Improving a minibinder against a bacterial PadR-type regulator

The target is a bacterial protein containing the N-terminal domain of a PadR transcription regulator. Its binding site is a largely helical surface with a hydrophobic centre and charged residues around the edge.

Target sequence: MSRPAPQPPRVDYGSRAYWAGTIKMGLSKFFLLRALHDGPMHGYDLARAVERMTGGCCSPSEGALYPVLREFEEGGFVTGEDQVVQGRRRRVYALTAAGREAFRVALAAWLEATDALRDCCRGFGTAAGRCRASSRKDRCHD

Starting minibinder, 66 residues: MSEERLREAYDEIIEEARKLLPNEKHIRVVARQFFEQYKATGDAEIALRFAKSFAAFYAMFNGNDQ

The two are predicted to dock like this:
Amino acid sequence: MSRPAPQPPRVDYGSRAYWAGTIKMGLSKFFLLRALHDGPMHGYDLARAVERMTGGCCSPSEGALYPVLREFEEGGFVTGEDQVVQGRRRRVYALTAAGREAFRVALAAWLEATDALRDCCRGFGTAAGRCRASSRKDRCHD
Amino acid sequence: MSEERLREAYDEIIEEARKLLPNEKHIRVVARQFFEQYKATGDAEIALRFAKSFAAFYAMFNGNDQ
Repeated sequence: MSRPAPQPPRVDYGSRAYWAGTIKMGLSKFFLLRALHDGPMHGYDLARAVERMTGGCCSPSEGALYPVLREFEEGGFVTGEDQVVQGRRRRVYALTAAGREAFRVALAAWLEATDALRDCCRGFGTAAGRCRASSRKDRCHD
Repeated sequence: MSEERLREAYDEIIEEARKLLPNEKHIRVVARQFFEQYKATGDAEIALRFAKSFAAFYAMFNGNDQ
């Protein structure tokens, strides 16, 4: 009889690192679409483009890059085509029309989400009548 | 979109980035986000909105919280 499996560490939903990482994962997918918006490229160059574009903040990890690209291909958002470049076989990725629309949807969703969050916190440090920051500027009083 | 409005949006994002980030290299990343989104959308207001939100997020990793 096998021993009970060890319990996995609980996710610390109270940590800033968890929530920053969650946002980074979503932005990584967004920036993959953004980089391909400029034209087809193979996966190595795509990873480099996202790294340069984001100053390193939102690059997909090596373990995440190709699974995400496969997911995009399976969904019809990206095509992959093998090519020979300087004697090496490389897979070149390109956005489909659906992929271009997905980019527009993701951009709109990001903007709407950040606007909504900004509105939620606006009263903490703005005009009287809703929420007013104290001398520390982040407190709200009813 | 007028060239004047594009310039105003760029100046606004640079001013915002300087409040959040410690040096010109990091500010250039935010400026790049503005132009990347402008290139993709043709819309300086969208580019400005995105770059502001990116700058706040980017500062979580690189910012001066002084």

The binder meets the site with its second and third helices. Helix 3 lays Phe50, Phe54 and Phe57 across the hydrophobic centre, while helix 2 runs past the target's Met53 and Arg34. All structures and binding effects here are computed estimates that await experimental testing. Each mutant is made from the running best, initially the starting design, and compared with it.

The first replacement is F57L. Binder Phe57 rests against the target's Ala20, Ile23, Lys24, Leu27, Cys57 and Cys58. When binding is assessed, the mutant is predicted to bind about as strongly as the running best, which stays unchanged. Leu57 reaches only target Ile23 and Trp110, but binder Phe61 picks up target Ile23, Leu27 and Cys57. The neighbouring ring probably makes up for the smaller side chain.

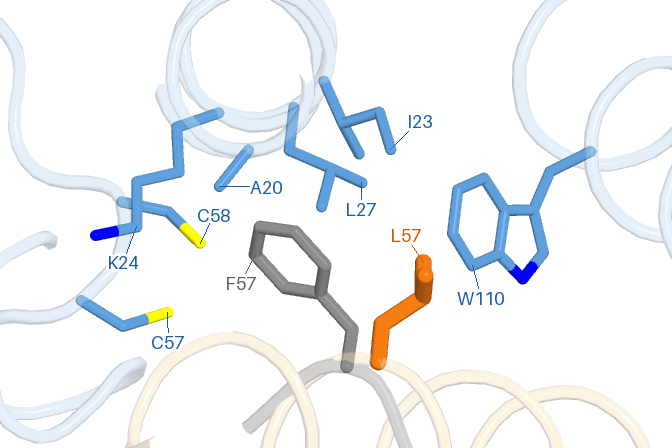
F57L, with the old side chain in gray, the new one in orange and target residues including Ile23, Leu27 and Trp110 in blue. Here and below, any dashes link polar atoms that lie close in one sampled model; only those that persist from model to model count as bonds in the text.

A40H changes a helix 2 alanine that sits against target Arg34 and Phe103. With A40H, the binder is predicted to hold the target far less tightly, and the replacement is dropped. No reliable bound arrangement emerges, so new contacts cannot be read. A bulky, polar ring may fit poorly where a methyl group sat.

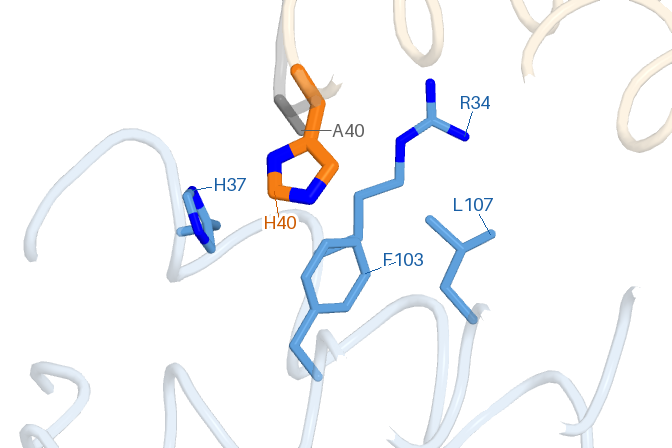
A40H beside target Arg34, His37, Phe103 and Leu107.

In V29Q/Q33W/S53D, the original Val29 touches target Thr54 and Gly55, and Gln33 touches target Phe31 and hydrogen-bonds to the backbone of Met53. Binder Ser53 lies against target Trp110 and Thr114, with a hydrogen bond to the tryptophan. Predicted affinity is far lower than for the running best, and the binder's placement is uncertain. Burying an aspartate could be costly, as could fitting in a tryptophan, but the effects cannot be separated.

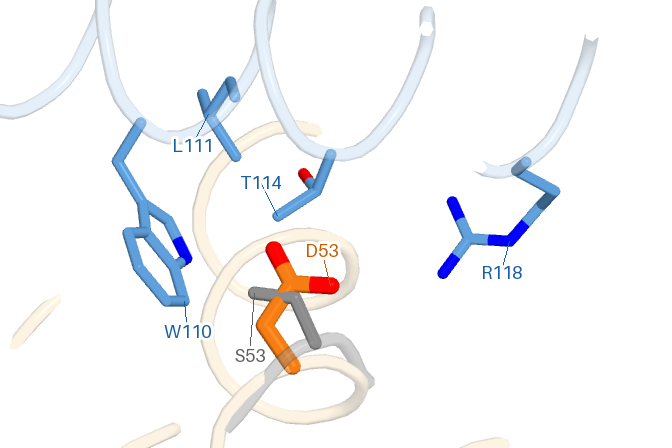
S53D, overlaid on the earlier design's pose, near target Trp110, Leu111, Thr114 and Arg118.

F50Y adds a hydroxyl to a helix 3 ring surrounded by target Phe30, Phe31, Leu107 and Trp110. Applied to the running best, it is predicted to disfavor binding strongly. The complex cannot be modelled with confidence. A buried hydroxyl needs both room and a hydrogen-bonding partner, and this hydrophobic pocket may offer neither.

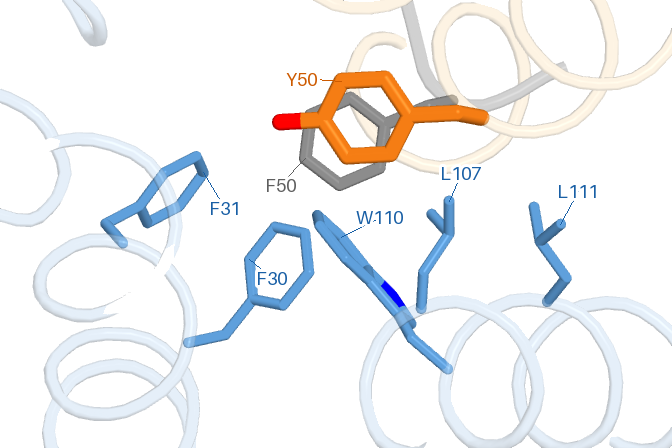
F50Y among target Phe30, Phe31, Leu107 and Trp110.

A40V returns to the binder alanine beside target Arg34 and Phe103. The resulting mutant is a tighter predicted binder and becomes the running best. Val40 keeps both contacts and adds target His37. Elsewhere, binder Arg32 moves away from the like charge of target Arg52, Lys39 loses its salt bridge to target Asp38, and Phe57 leaves target Cys58. A compact hydrophobic group plausibly fills this space better than alanine without the bulk or polarity of histidine.

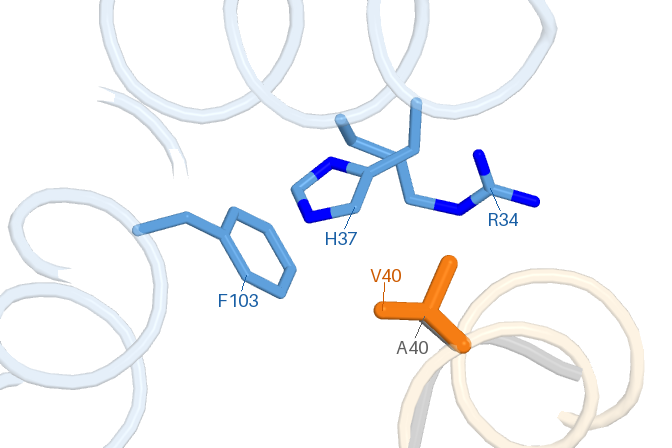
A40V beside target Arg34, His37 and Phe103.

F57Y alters the binder ring now touching target Ala20, Ile23, Lys24, Leu27 and Cys57. On assessment, the mutant is expected to bind about as strongly as the running best, and it is not kept. Tyr57 retains target Ile23, Leu27 and Cys57, while binder Tyr58 gains target Gly55 and Phe61 loses target Lys24. This position seems to accommodate a hydroxyl more easily than position 50.

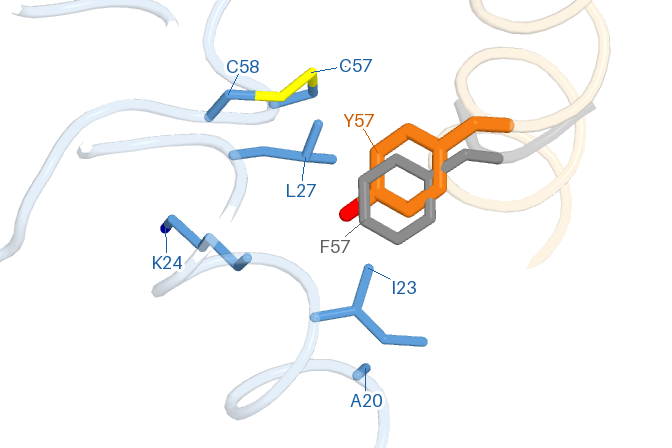
F57Y with target Ile23, Lys24, Leu27 and Cys57.

R5E/V40A/F61E spans all three binder helices. Arg5 has no steady contact with the target, Val40 touches target Arg34, His37 and Phe103, and Phe61 touches target Ala20 and Lys24. Computed affinity is lower than for the running best, so Val40 stays. Glu5 makes no lasting contact, Glu61 forms a salt bridge to target Lys24, and binder Lys39 regains its bridge to target Asp38. Ala40 touches the same residues as valine did, so the contacts alone do not explain the decline. Looser packing at position 40 may contribute, and added salt bridges evidently guarantee no gain.

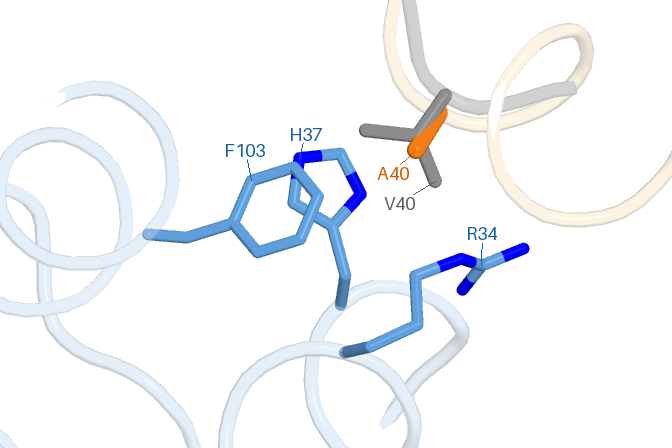
V40A beside target Arg34, His37 and Phe103.

R32L/F50P/M60R replaces binder Arg32, which lies on target Met53, Phe50 in its aromatic pocket, and Met60, which touches target Arg16 and Ala20. With these replacements, the binder is predicted to bind far less tightly and has no well-defined position. Proline probably both empties the pocket and disturbs helix 3, and Arg60 could also repel target Arg16.

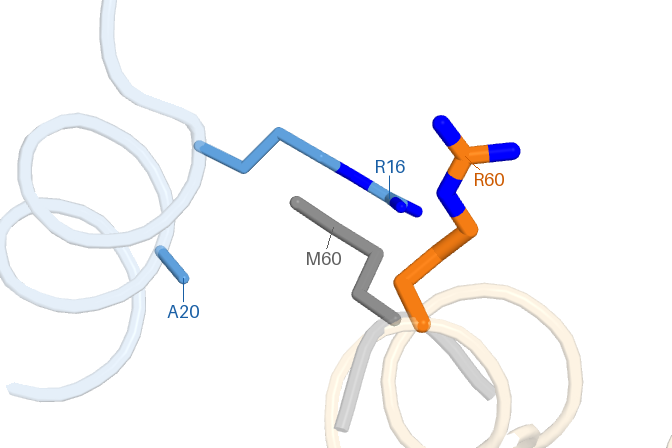
M60R, overlaid on the earlier design's pose, near target Arg16 and Ala20.

R32A/K39E/F57S changes binder Arg32 on target Met53, Lys39 at the edge of target Arg34, and Phe57 on the target patch around Ile23 and Leu27. Modelled affinity falls far below that of the running best, with no dependable complex to inspect. Serine would cover much less of the patch than leucine or tyrosine, making it a plausible cause, though it is not tested alone.

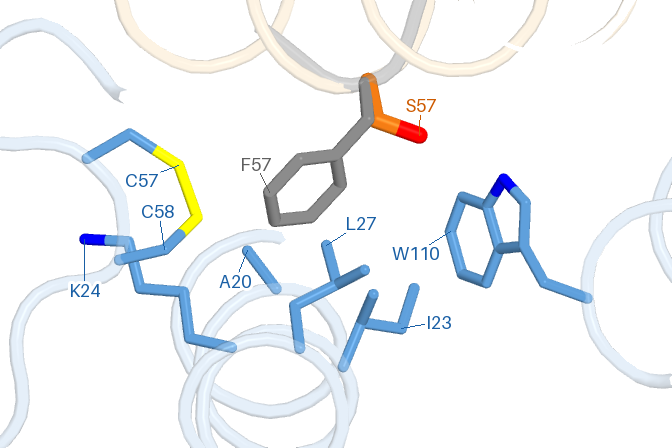
F57S, overlaid on the earlier design's pose, with target Ile23, Leu27, Cys57 and Trp110.

Q37I/F50I/S53Q involves binder Gln37, which touches target Phe30, the pocket residue Phe50, and Ser53, the hydrogen-bonding partner of target Trp110. Applied together, the replacements are predicted to disfavor binding heavily. Their new contacts are unresolved. Isoleucine may be a poor substitute for a flat ring, and glutamine may be too long for the space serine occupies.

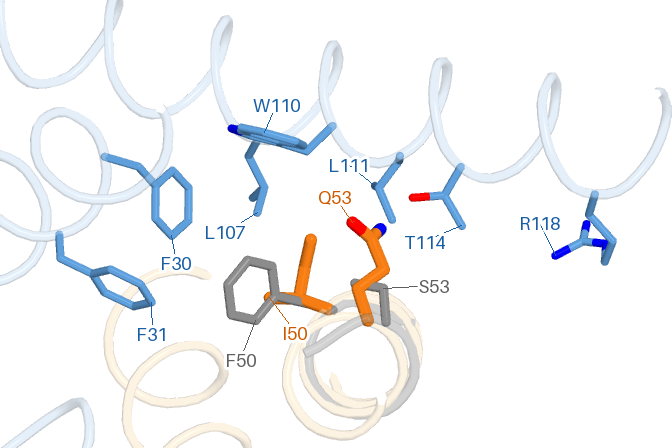
F50I and S53Q near target Phe30, Phe31, Trp110 and Thr114.

R32A/E36H/F57S again changes binder Arg32 and Phe57, now with Glu36. That glutamate makes a salt bridge and a backbone hydrogen bond with target Arg34, touches target Met53 and lies near the like charge of target Asp38. The result is a much looser predicted binder than the running best, with no trustworthy binding geometry. Losing the salt bridge may add to the harm, but the two shared replacements could account for both R32A/F57S mutants.

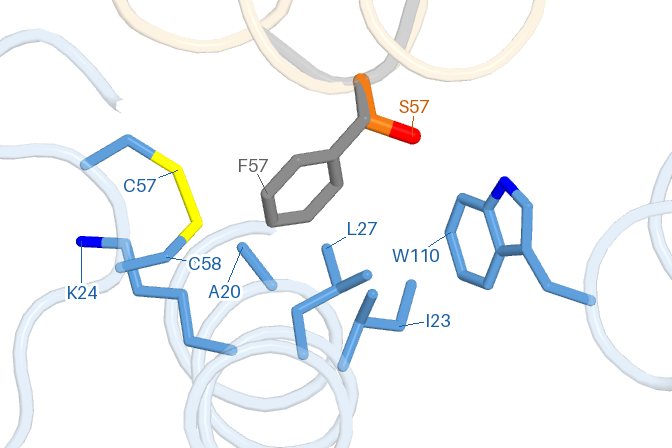
F57S, superimposed on the earlier design's pose, near target Ala20, Ile23, Lys24 and Leu27.

In M1P/Q33V/F61Y, binder Met1 has no steady target contact, Gln33 meets target Phe31 and the Met53 backbone, and Phe61 touches target Ala20 and Lys24. This mutant is predicted to bind more strongly than the running best, and all three replacements are carried forward. Pro1 has no stable contact either, and Val33 and Tyr61 only graze their predecessors' partners. Binder Phe57 regains target Cys58, and Met60 gains a backbone hydrogen bond with target Arg16. Helix 3 may settle better, but no single replacement can be credited.

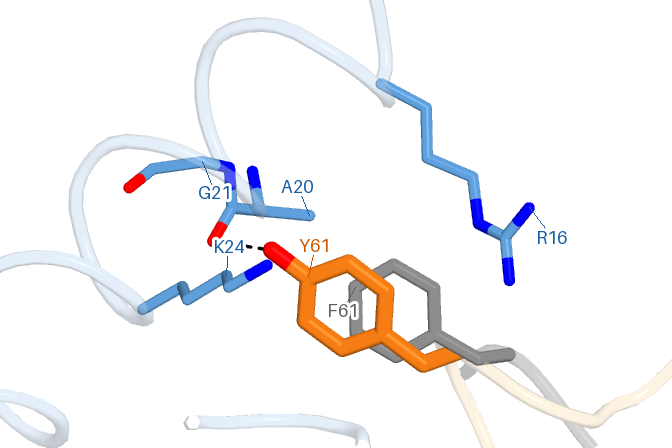
F61Y near target Arg16, Ala20, Gly21 and Lys24.

K39A/R49I/F50M changes binder Lys39, which brushes target Arg34, Arg49, which touches target Leu111 and forms a salt bridge to Asp115, and the pocket residue Phe50. With this set, the binder is expected to hold the target far less tightly. No convincing complex is obtained. Giving up the salt bridge and trading a rigid ring for a flexible chain could each contribute.

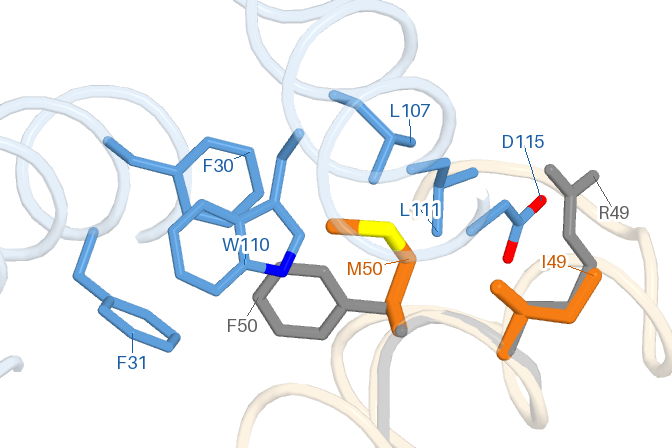
F50M and R49I, overlaid on the earlier design's pose, near target Phe30, Trp110, Leu111 and Asp115.

F57L is now made in a binder carrying Tyr61, where Phe57 touches target Ile23, Lys24, Leu27, Cys57 and Cys58. Predicted affinity is lower than for the running best. Leu57 keeps only target Ile23 and Leu27, and binder Met60 loses its hydrogen bond with target Arg16. Tyr61 does not take over the vacated contacts as Phe61 did, which may explain why a once neutral replacement now carries a cost.

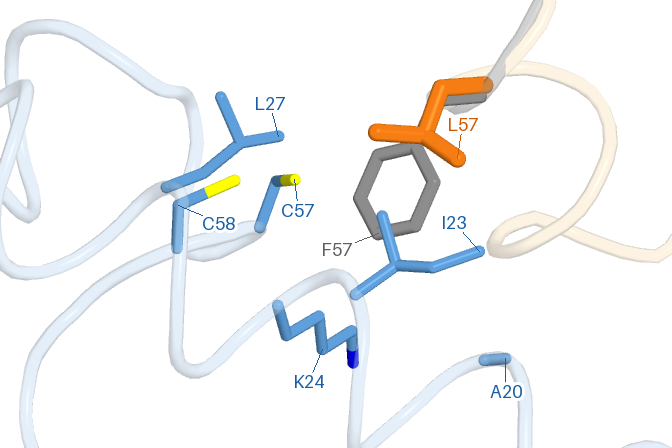
F57L with target Ile23, Leu27, Cys57 and Cys58.

E24K reverses the charge of binder Glu24, a helix 2 residue with no steady target contact. Applied to the running best, it is computed to be roughly neutral for binding and is not adopted. The new lysine also stays off the interface, which probably explains the result. Binder Tyr61 gains a hydrogen bond to the backbone of target Gly56, while Met60 loses its bond with target Arg16.

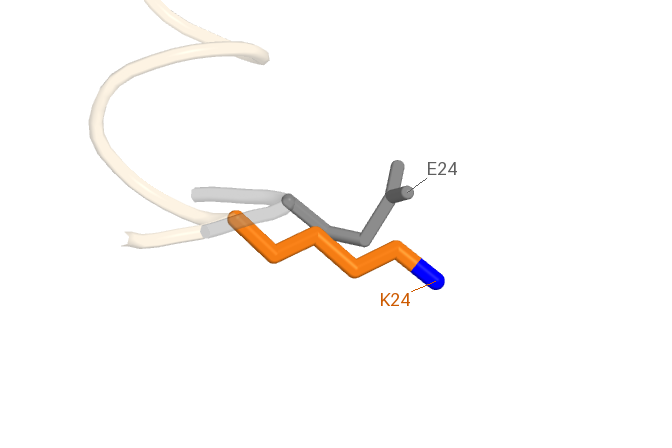
E24K on the binder, with no target residue close enough to be drawn.

In R32F/V40D/R49K, binder Arg32 touches target Met53 and hydrogen-bonds to the backbone of Arg52. Val40 sits against target Arg34, His37 and Phe103, and Arg49 engages target Leu111 and Asp115. The mutant is a far looser predicted binder than the running best and cannot be placed reliably. Aspartate may pay heavily for shedding water beside target Phe103, even with Arg34 nearby, although either lost arginine could matter too.

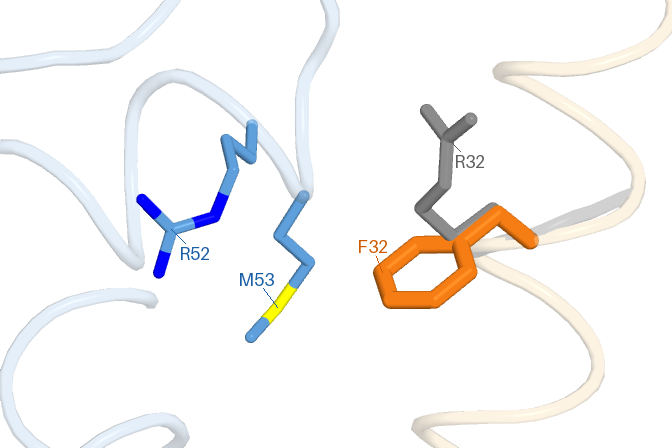
R32F, overlaid on the earlier design's pose, beside target Arg52 and Met53.

V40Y/T41Y/Y61L replaces the same binder valine, along with Thr41, which lightly touches target Leu107, and Tyr61, which skims target Ala20 and Lys24. On assessment, the mutant is predicted to bind much less strongly than the running best, and its interface is undetermined. Two adjacent tyrosines may crowd helix 2 away from the target, in keeping with the result for histidine at position 40.

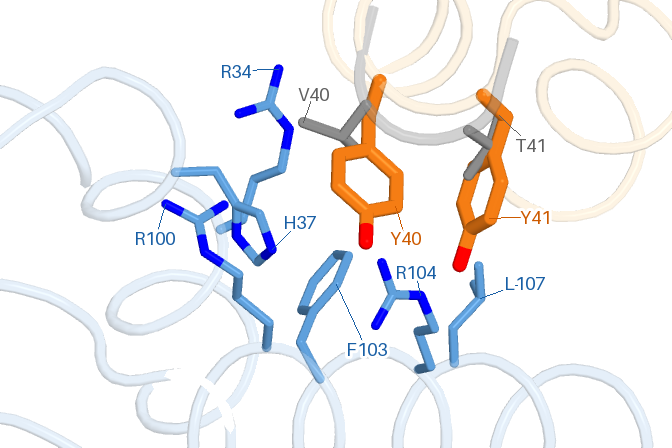
V40Y and T41Y near target Arg34, His37, Phe103 and Leu107.

V33L/F50A/F54N changes binder Val33, in slight contact with target Phe31 and Met53, the pocket residue Phe50, and Phe54, which covers target Phe31, Thr54 and Cys57. With these replacements, the binder is modelled as binding far less tightly, without a credible bound position. Removing two central rings probably strips away much of the hydrophobic interface.

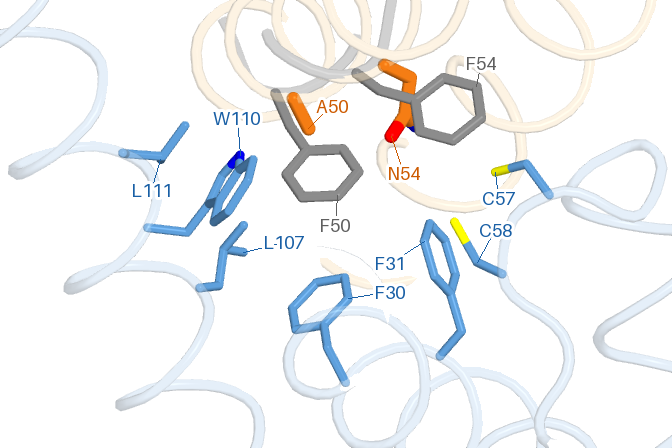
F50A and F54N, overlaid on the earlier design's pose, near target Phe30, Phe31, Cys57 and Trp110.

In Q37I/Y38F/Y61A, binder Gln37 touches target Phe30, Tyr38 has no steady target contact, and Tyr61 grazes target Ala20 and Lys24. Predicted affinity is higher, and the mutant becomes the running best. Ile37 lies against target Phe30, Phe38 stays off the interface, and Ala61 just reaches target Lys24. Binder Phe57 loses target Cys58, and Met60 loses its hydrogen bond with target Arg16. A nonpolar partner may suit Phe30 better, but no mutant isolates that effect. Q37I also appeared with F50I/S53Q, which suggests that those companions caused the earlier loss.

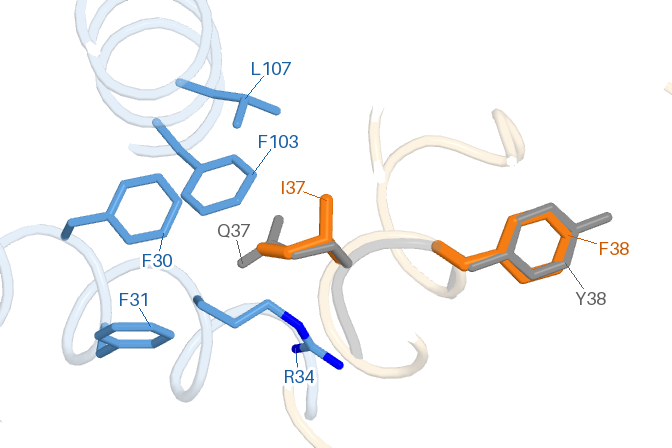
Q37I and Y38F near target Phe30, Phe31, Arg34 and Phe103.

This mutant is the best design overall. It carries M1P/Q33V/Q37I/Y38F/A40V/F61A relative to the start, is predicted to bind far more strongly than the starting design, and has a confidently modelled interface.

Final sequence: PSEERLREAYDEIIEEARKLLPNEKHIRVVARVFFEIFKVTGDAEIALRFAKSFAAFYAMANGNDQ

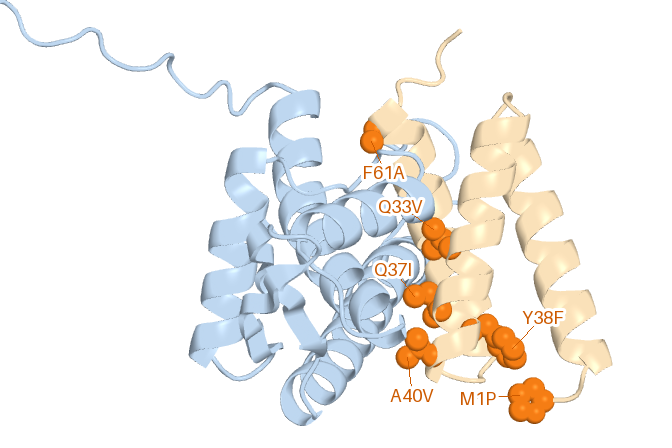
The whole final complex, with the target in pale blue, the binder in pale orange and the side chains that differ from the start as orange spheres.

The predictions favor a binder with an aromatic face on helix 3. Phe50 fills the pocket formed by target Phe30, Phe31, Leu107 and Trp110. Every mutant that changes it fares far worse, although only tyrosine is tested alone. Binder Phe54 extends that face, and position 57 suits a large ring, phenylalanine or tyrosine, over target Ile23 and Leu27. Leucine serves there only in the design where Phe61 shares the work. Position 61 itself can be as small as alanine when Phe57 is present.

On helix 2, the predictions favor compact hydrophobic side chains, most clearly valine at position 40, with Val33 and Ile37 supported only in combination with other replacements. The best design also retains its polar pairings: binder Glu36 with target Arg34, binder Arg49 with target Asp115, and the small binder Ser53 with target Trp110. The clearest things to avoid are a hydroxyl on the ring at position 50 and histidine at position 40. The combined mutants also caution against bulk or charge at positions 40 and 53, proline within helix 3, and small or polar residues in place of the central rings.